The target is a protein from Synergistaceae that contains the N-terminal domain of a PadR transcription regulator. Its site combines a helical face, where aromatic and aliphatic side chains lie among basic ones, with neighbouring loops and a short stretch of strand.

Target sequence: MRSNNMKKCACRGSFLERFIQPSILLLLNEEPMHGFSILKRLYKSDIMDYSSIDPTGLYRTLKKMEEAGLLASRLETENPLQTKRIYEITQEGRICLVFWKSTLLDYMAKIERLANAIPDKIEDGM

The binder is an 89-residue minibinder that meets this site mainly through its first two helices.

Starting sequence: GPQARARRLLRDTAAATAYLLVFLDRSDPRIFGKVKREAQVTGFELAALMSKVMGNDERLTDADVARLNRIARKTAELVSRAQKLKDAQ

All structures and outcomes here are computed, and none rests on a measurement. Each variant is built on and compared with the reference, meaning the best design up to that point.

## Ala14→Ile

Ala14, in the binder's first helix, rests against the target's Pro55. With isoleucine here, the predicted hold on the target is far looser. The variant cannot be placed reliably, so its contacts are unknown, but a β-branched side chain probably needs more room than this close approach allows.

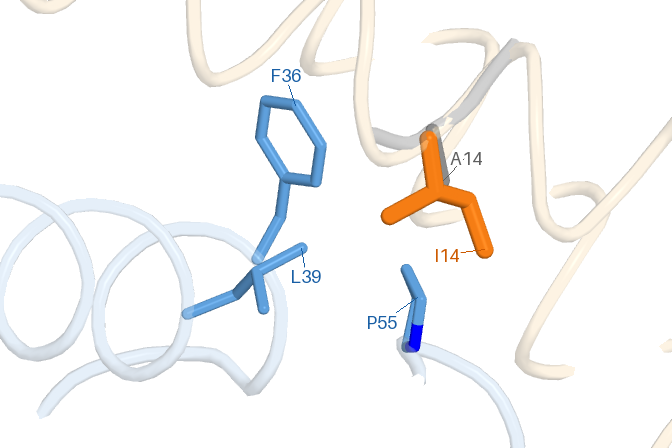
Ala14→Ile overlaid on the reference pose, with the old side chain in gray, the new one in orange, and target Phe36, Leu39 and Pro55 in blue. Each close-up shows one of several predicted models, with close polar atoms joined by dashes; only those that persist from model to model count as bonds in the text.

## Ala48→Leu

In the binder's second helix, Ala48 touches Gln82 in a target loop. The Ala48→Leu variant is expected to bind much more weakly than the reference. No dependable bound arrangement emerges. The likely difficulty is leucine's bulk, which could force the helix away from the loop.

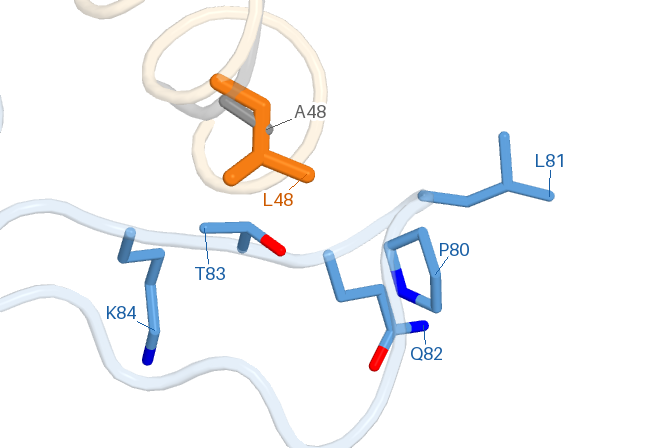
Ala48→Leu overlaid on the reference pose, beside target residues Pro80 through Lys84.

## Ser51→Tyr

The binder's Ser51, also in the second helix, grazes target Tyr59 and Arg85. Ser51→Tyr is predicted to leave the binder attached far less tightly. Its position on the target becomes uncertain, which suggests that the space around the serine cannot take an aromatic ring.

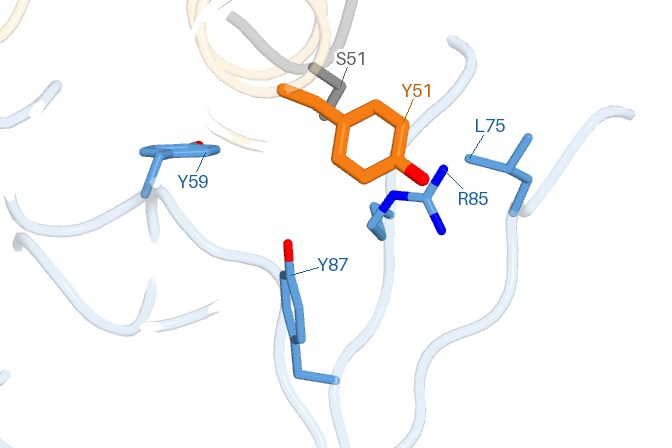
Binder Ser51→Tyr overlaid on the reference pose, with target Tyr59, Leu75, Arg85 and Tyr87.

## Glu45→Asp + Ala47→Gly

Both mutations lie in the binder's second helix, where Glu45 has no consistent target partner and Ala47 brushes target His34, Phe36 and Tyr59. Modelled binding by this variant surpasses that of the reference, and both mutations are carried forward.

Asp45 lightly touches target Gln82, and Gly47 target Tyr59. The binder's Asp25, Phe44 and Met54 gain packing against target Lys40, His34 and Arg60 respectively, while its Ala48 leaves Gln82. Smaller side chains may let the helix settle differently, but neither mutation can be credited alone.

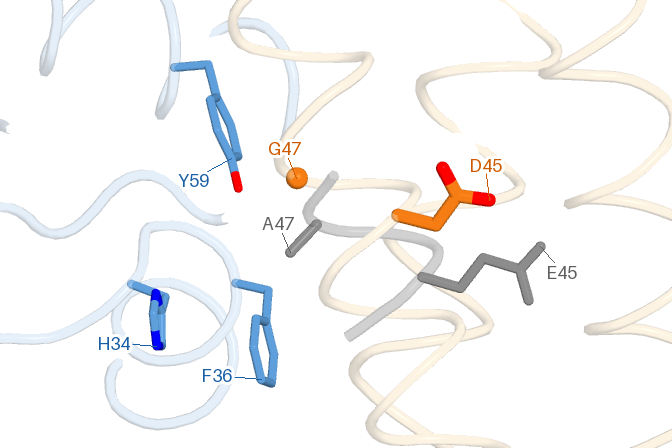
Glu45→Asp + Ala47→Gly, with target His34, Phe36 and Tyr59.

## Tyr19→Val

Tyr19, in the binder's first helix, lies against the target's Tyr43 and Ser51 and hydrogen-bonds to that serine's backbone. The computed effect of changing it to valine is a far looser hold. The complex has no well-defined arrangement. Valine is probably too short to reach these partners, and its side chain cannot form a hydrogen bond.

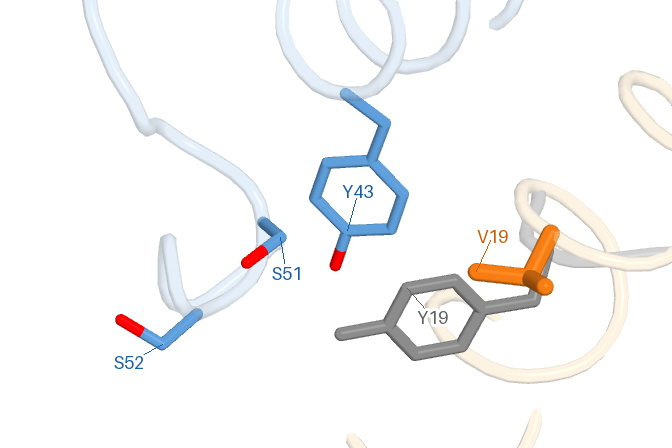
Tyr19→Val overlaid on the reference pose, with target Tyr43, Ser51 and Ser52.

## Arg11→Ser + Tyr19→Asn

Along the binder's first helix, Arg11 leans on target Asp54, while Tyr19 spans target Tyr43 and Ser51. The Arg11→Ser + Tyr19→Asn variant is expected to show much weaker binding than the reference. No trustworthy contacts can be assigned. Both replacements are polar but shorter, so lost reach is a plausible cause, at either position or both.

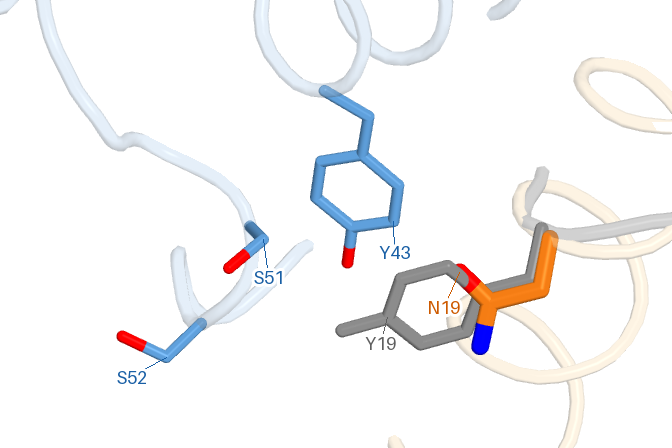
Tyr19→Asn overlaid on the reference pose, with target Tyr43, Ser51 and Ser52.

## Tyr19→Lys

Here a flexible, positively charged chain replaces the binder ring that contacts target Tyr43 and Ser51. In the prediction, Tyr19→Lys leaves the binder holding the target more tightly, and this variant becomes the reference.

Lys19 keeps the packing against Tyr43 and the hydrogen bond to the target's Ser51 backbone. Elsewhere, binder Glu58 gains packing against target Arg60, while binder Leu10, Leu21 and Asp25 lose some. Taken with valine and asparagine, this suggests that the position needs length and a hydrogen-bond donor more than a ring.

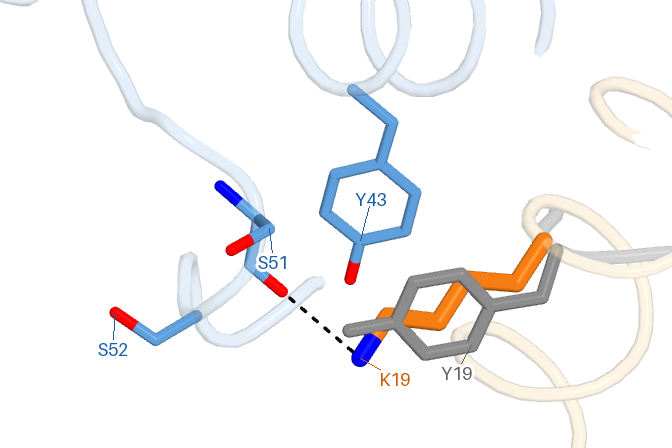
Tyr19→Lys, with target Tyr43, Ser51 and Ser52.

## Glu58→Gly

Glu58, in the loop after the binder's second helix, lies against target Arg60 and forms a salt bridge with it. Predicted binding by the Glu58→Gly variant trails that of the reference. Glycine makes no lasting target contact. The missing charge pair is the likely cost, perhaps along with a more flexible loop.

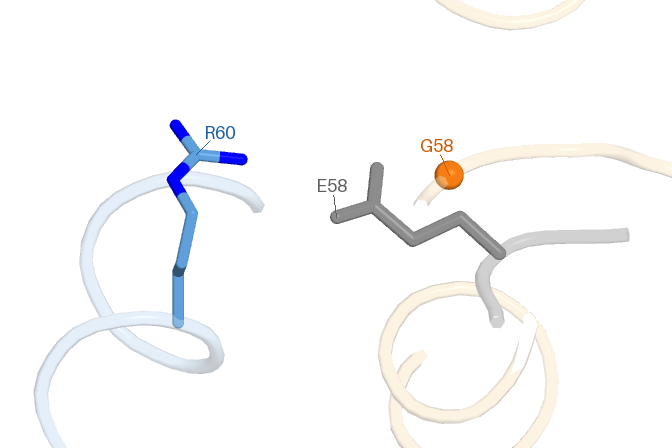
Glu58→Gly, with target Arg60.

## Met50→Gln

From the binder's second helix, Met50 nestles among target Pro55, Thr56 and Tyr59. Changing it to glutamine makes the modelled hold far looser. Of those partners, Gln50 keeps only Tyr59. Contacts appear elsewhere, but the salt bridges from binder Asp25 and Glu58 to target Lys40 and Arg60 disappear. Glutamine is about as long as methionine, so the problem is probably a polar amide in a largely nonpolar patch.

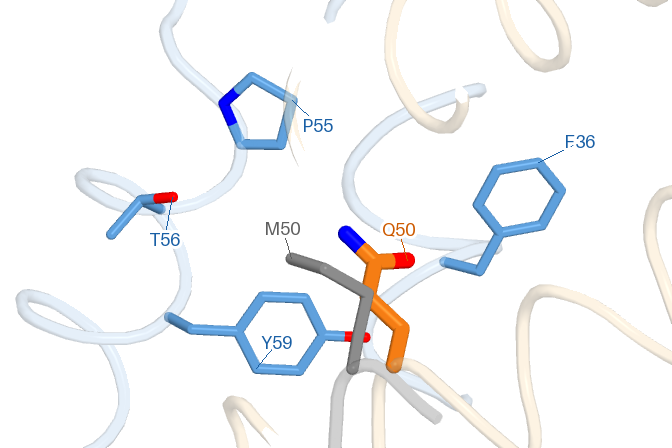
Met50→Gln, with target Phe36, Pro55, Thr56 and Tyr59.

## Glu58→Leu

This mutation puts a hydrophobic side chain where the binder's glutamate pairs with target Arg60. The Glu58→Leu variant is expected to bind more weakly than the reference. Leucine only skims target Thr56 and Arg60, although binder Leu21 and Val22 pick up packing elsewhere. Since glycine and leucine both fall short, negative charge appears to matter more here than bulk.

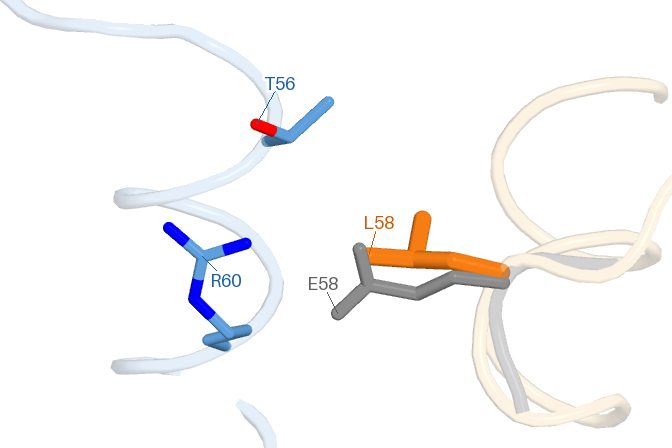
Glu58→Leu, with target Thr56 and Arg60.

## Phe44→Asp

Phe44, in the binder's second helix, sits against Lys84 on the target's strand. Phe44→Asp is predicted to leave the binder more tightly bound, and it joins the reference.

Asp44 forms a salt bridge with Lys84, and a carboxylate probably suits that lysine better than a nonpolar ring does. The binder's Leu21, Val22 and Ala48 also gain packing against target Phe36, Lys40 and Gln82 respectively, while its Asp25 loses the salt bridge to Lys40.

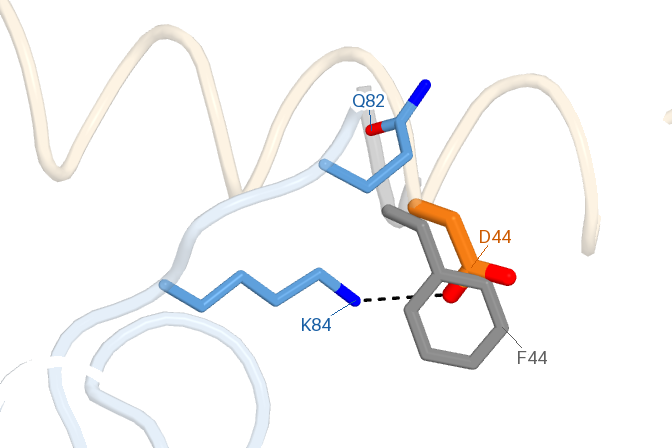
Phe44→Asp, with target Gln82 and Lys84.

## Ala48→Gly + Arg67→Gln

Binder Ala48 rests on target Gln82, and Arg67, in the binder's third helix, just reaches target Leu81 and Gln82. Computed binding by the double variant falls behind that of the reference. Gly48 only grazes target Thr83, Gln67 has no stable partner, and the binder's Ser51 loses a hydrogen bond to the backbone of target Arg85. Removing the methyl group may loosen this stretch of helix, though Arg67→Gln could also contribute.

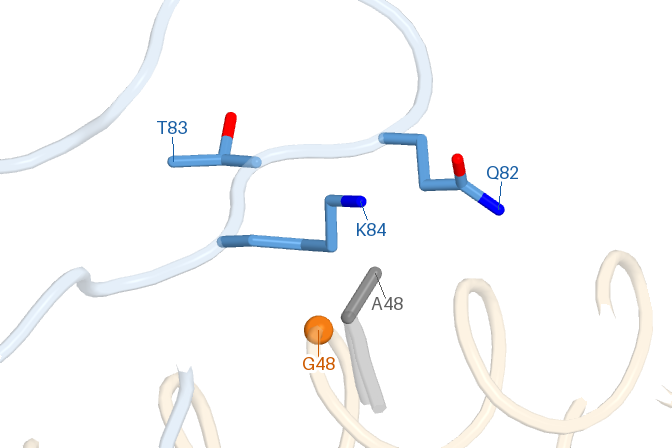
Ala48→Gly, with target Gln82, Thr83 and Lys84.

## Ser51→Ala

In the current reference, the binder's Ser51 contacts target Lys84 and hydrogen-bonds to the backbone of target Arg85. The predicted effect of alanine here is a looser hold. Ala51 makes only glancing contact with target Tyr59, Thr83 and Arg85, and binder Leu21 comes off target Phe36. The mutation removes just a hydroxyl, which points to the hydrogen bond as serine's contribution.

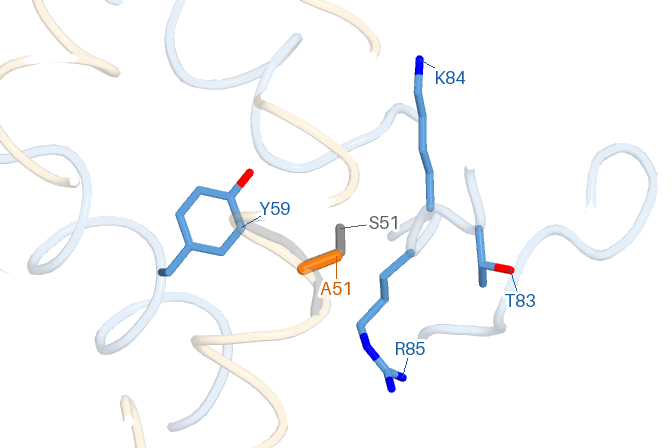
Binder Ser51→Ala, with target Tyr59, Thr83, Lys84 and Arg85.

## Leu46→Ile

Leu46, in the binder's second helix, lies against the ring of target Phe36. The Leu46→Ile variant is expected to bind about on par with the reference, which stays unchanged. Isoleucine keeps the contact, and binder Arg67 adds a hydrogen bond to the backbone of target Leu81. Either isomer seems to supply the hydrophobic surface that the ring needs.

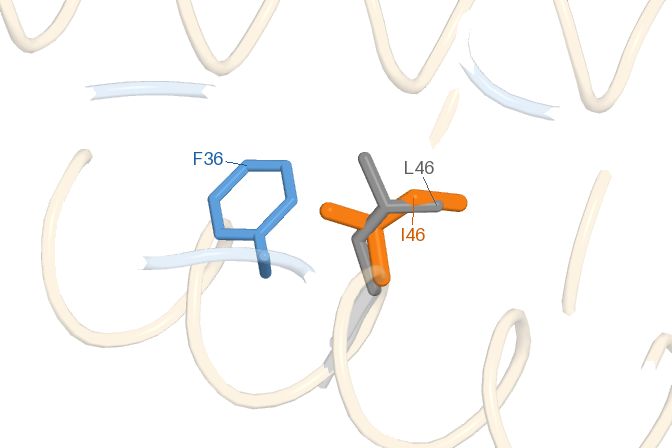
Leu46→Ile, with target Phe36.

## Ala18→Gln

Ala18, in the binder's first helix, tucks between target Phe36, Leu39 and Tyr43. As modelled, Ala18→Gln leaves the binder holding on far less tightly. Gln18 keeps Phe36 and Leu39 but loses Tyr43. Despite some gains elsewhere, the neighbouring binder residues Ala15, Thr17 and Lys19 also lose packing. The longer, polar side chain probably wedges this part of the helix off the target.

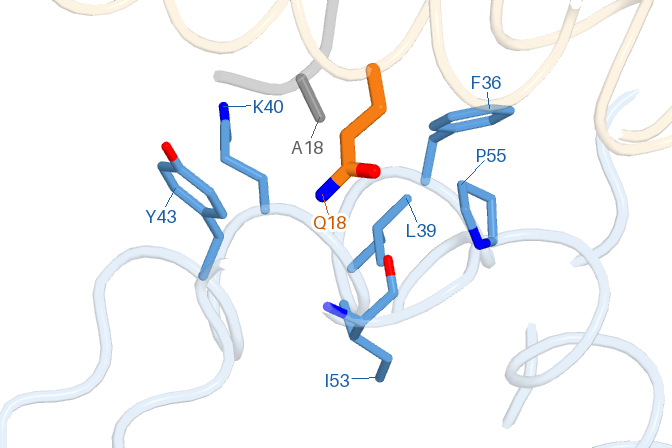
Ala18→Gln, with target Phe36, Leu39, Lys40, Tyr43, Ile53 and Pro55.

## Glu58→Gly with Asp44 present

The reference now carries Asp44, and its Glu58 still forms a salt bridge with target Arg60. Predicted binding by the Glu58→Gly variant again trails that of the reference. Glycine has no steady partner, while binder Ala15 gains contact with target Tyr43. The charge pair at binder position 44 apparently does not make this one redundant.

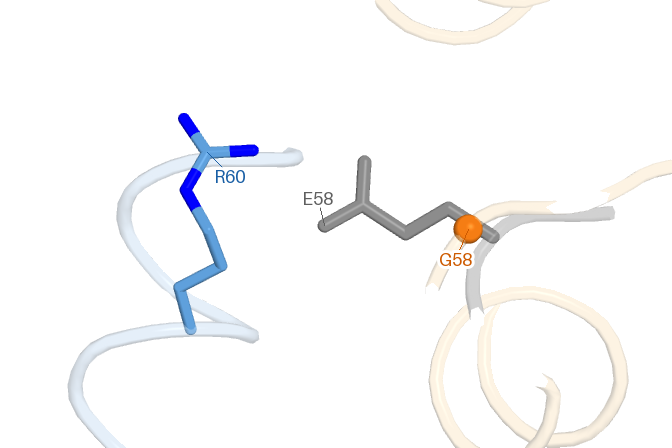
Glu58→Gly beside target Arg60.

## Ala15→Lys + Ser51→Asp

Ala15, in the binder's first helix, touches target Pro55, and the binder's Ser51 engages target Lys84 and the Arg85 backbone. With both mutations, the computed hold is neither appreciably tighter nor looser, and neither is kept.

Lys15 reaches target Tyr43 as well as Pro55. Asp51 preserves serine's contacts, including the hydrogen bond, and adds packing against Arg85, while binder Leu21 loses target Phe36. Both replacements may be tolerated, or a gain from one may mask a loss from the other.

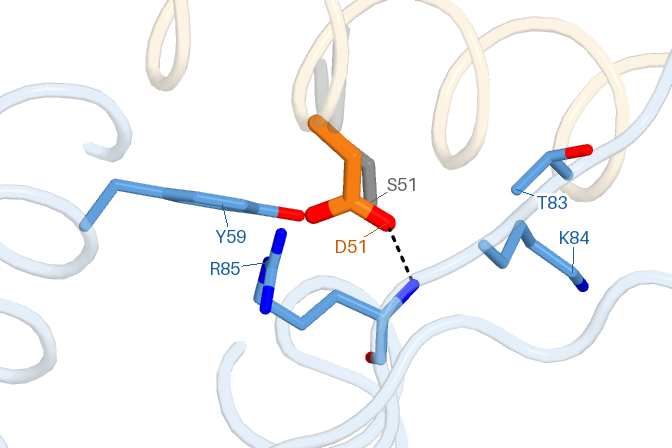
Binder Ser51→Asp, with target Tyr59, Thr83, Lys84 and Arg85.

## Lys19→Tyr + Arg26→Asp

In the binder's first helix, Lys19 contacts target Tyr43 and the target's Ser51 backbone, while Arg26 hydrogen-bonds to the backbone of target Lys44. This variant is expected to bind much more weakly than the reference.

Tyr19 recovers its original contacts, and binder Asp25 and Asp26 form salt bridges with target Lys40 and Lys44. However, the binder's Val22 and Ala48 lose packing and its Ser51 loses the hydrogen bond to target Arg85. Tyrosine's earlier showing against lysine may account for part of the drop, but the contacts do not explain its size.

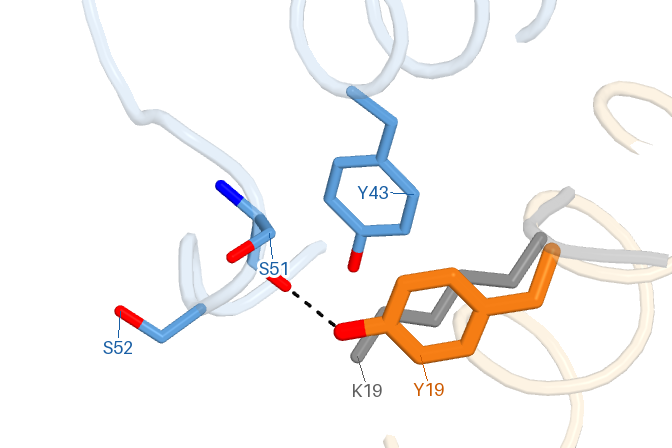
Lys19→Tyr, with target Tyr43, Ser51 and Ser52.

## Leu21→Glu + Met50→Phe

Leu21, in the binder's first helix, lies against target Phe36 and Lys40, and binder Met50 against target Pro55 and Tyr59. Leu21→Glu + Met50→Phe is predicted to leave the binder less tightly bound, so the reference stands.

Glu21 forms a salt bridge with Lys40 but gives up Phe36, while Phe50 keeps methionine's partners. Other contacts appear, but binder Glu58 loses its salt bridge to target Arg60. Either reduced hydrophobic cover on Phe36 or a shift caused by the rigid new ring could be responsible.

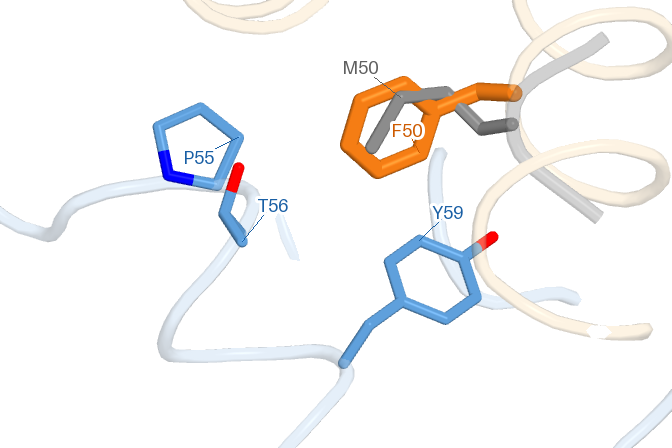
Met50→Phe, with target Pro55, Thr56 and Tyr59.

## What the target wants

The best design overall carries Tyr19→Lys + Phe44→Asp + Glu45→Asp + Ala47→Gly. Its interface is modelled with confidence, and its predicted binding is far stronger than that of the starting design.

Final sequence: GPQARARRLLRDTAAATAKLLVFLDRSDPRIFGKVKREAQVTGDDLGALMSKVMGNDERLTDADVARLNRIARKTAELVSRAQKLKDAQ

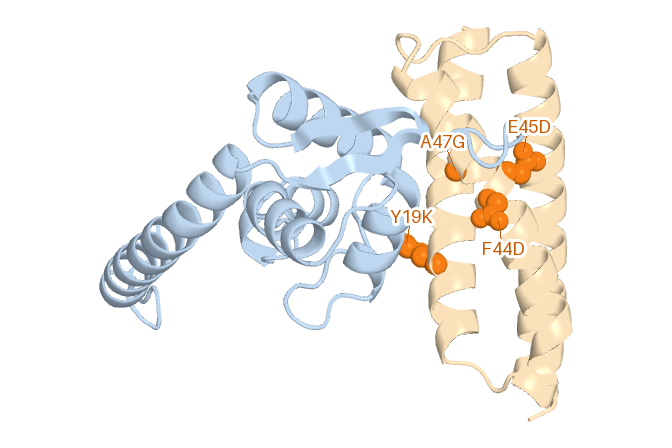
The whole final complex, with the target in pale blue, the binder in pale orange and the side chains that differ from the start as orange spheres.

The predictions favor a close-fitting, nonpolar centre over target Phe36, Leu39, Tyr43, Pro55 and Tyr59. On the binder, that means alanine at positions 14 and 18, methionine at 50, and leucine or isoleucine at 46. Alanine also suits position 48, beside the target's loop. Asp45 and Gly47 are supported only as a pair.

Around that centre, they favor specific polar partners. Binder position 19 does best with a long hydrogen-bond donor, lysine ahead of tyrosine, reaching the target's Ser51 backbone. Binder position 51 calls for a small side chain able to hydrogen-bond to the target's Arg85 backbone. Acidic residues at binder positions 44 and 58 pair with target Lys84 and Arg60.

On the binder, the predictions argue against bulk at 14, 18, 48 and 51, short side chains at 19, a polar amide at 50, and loss of the charge at 58. They also caution against adding salt bridges at the expense of existing packing and backbone hydrogen bonds.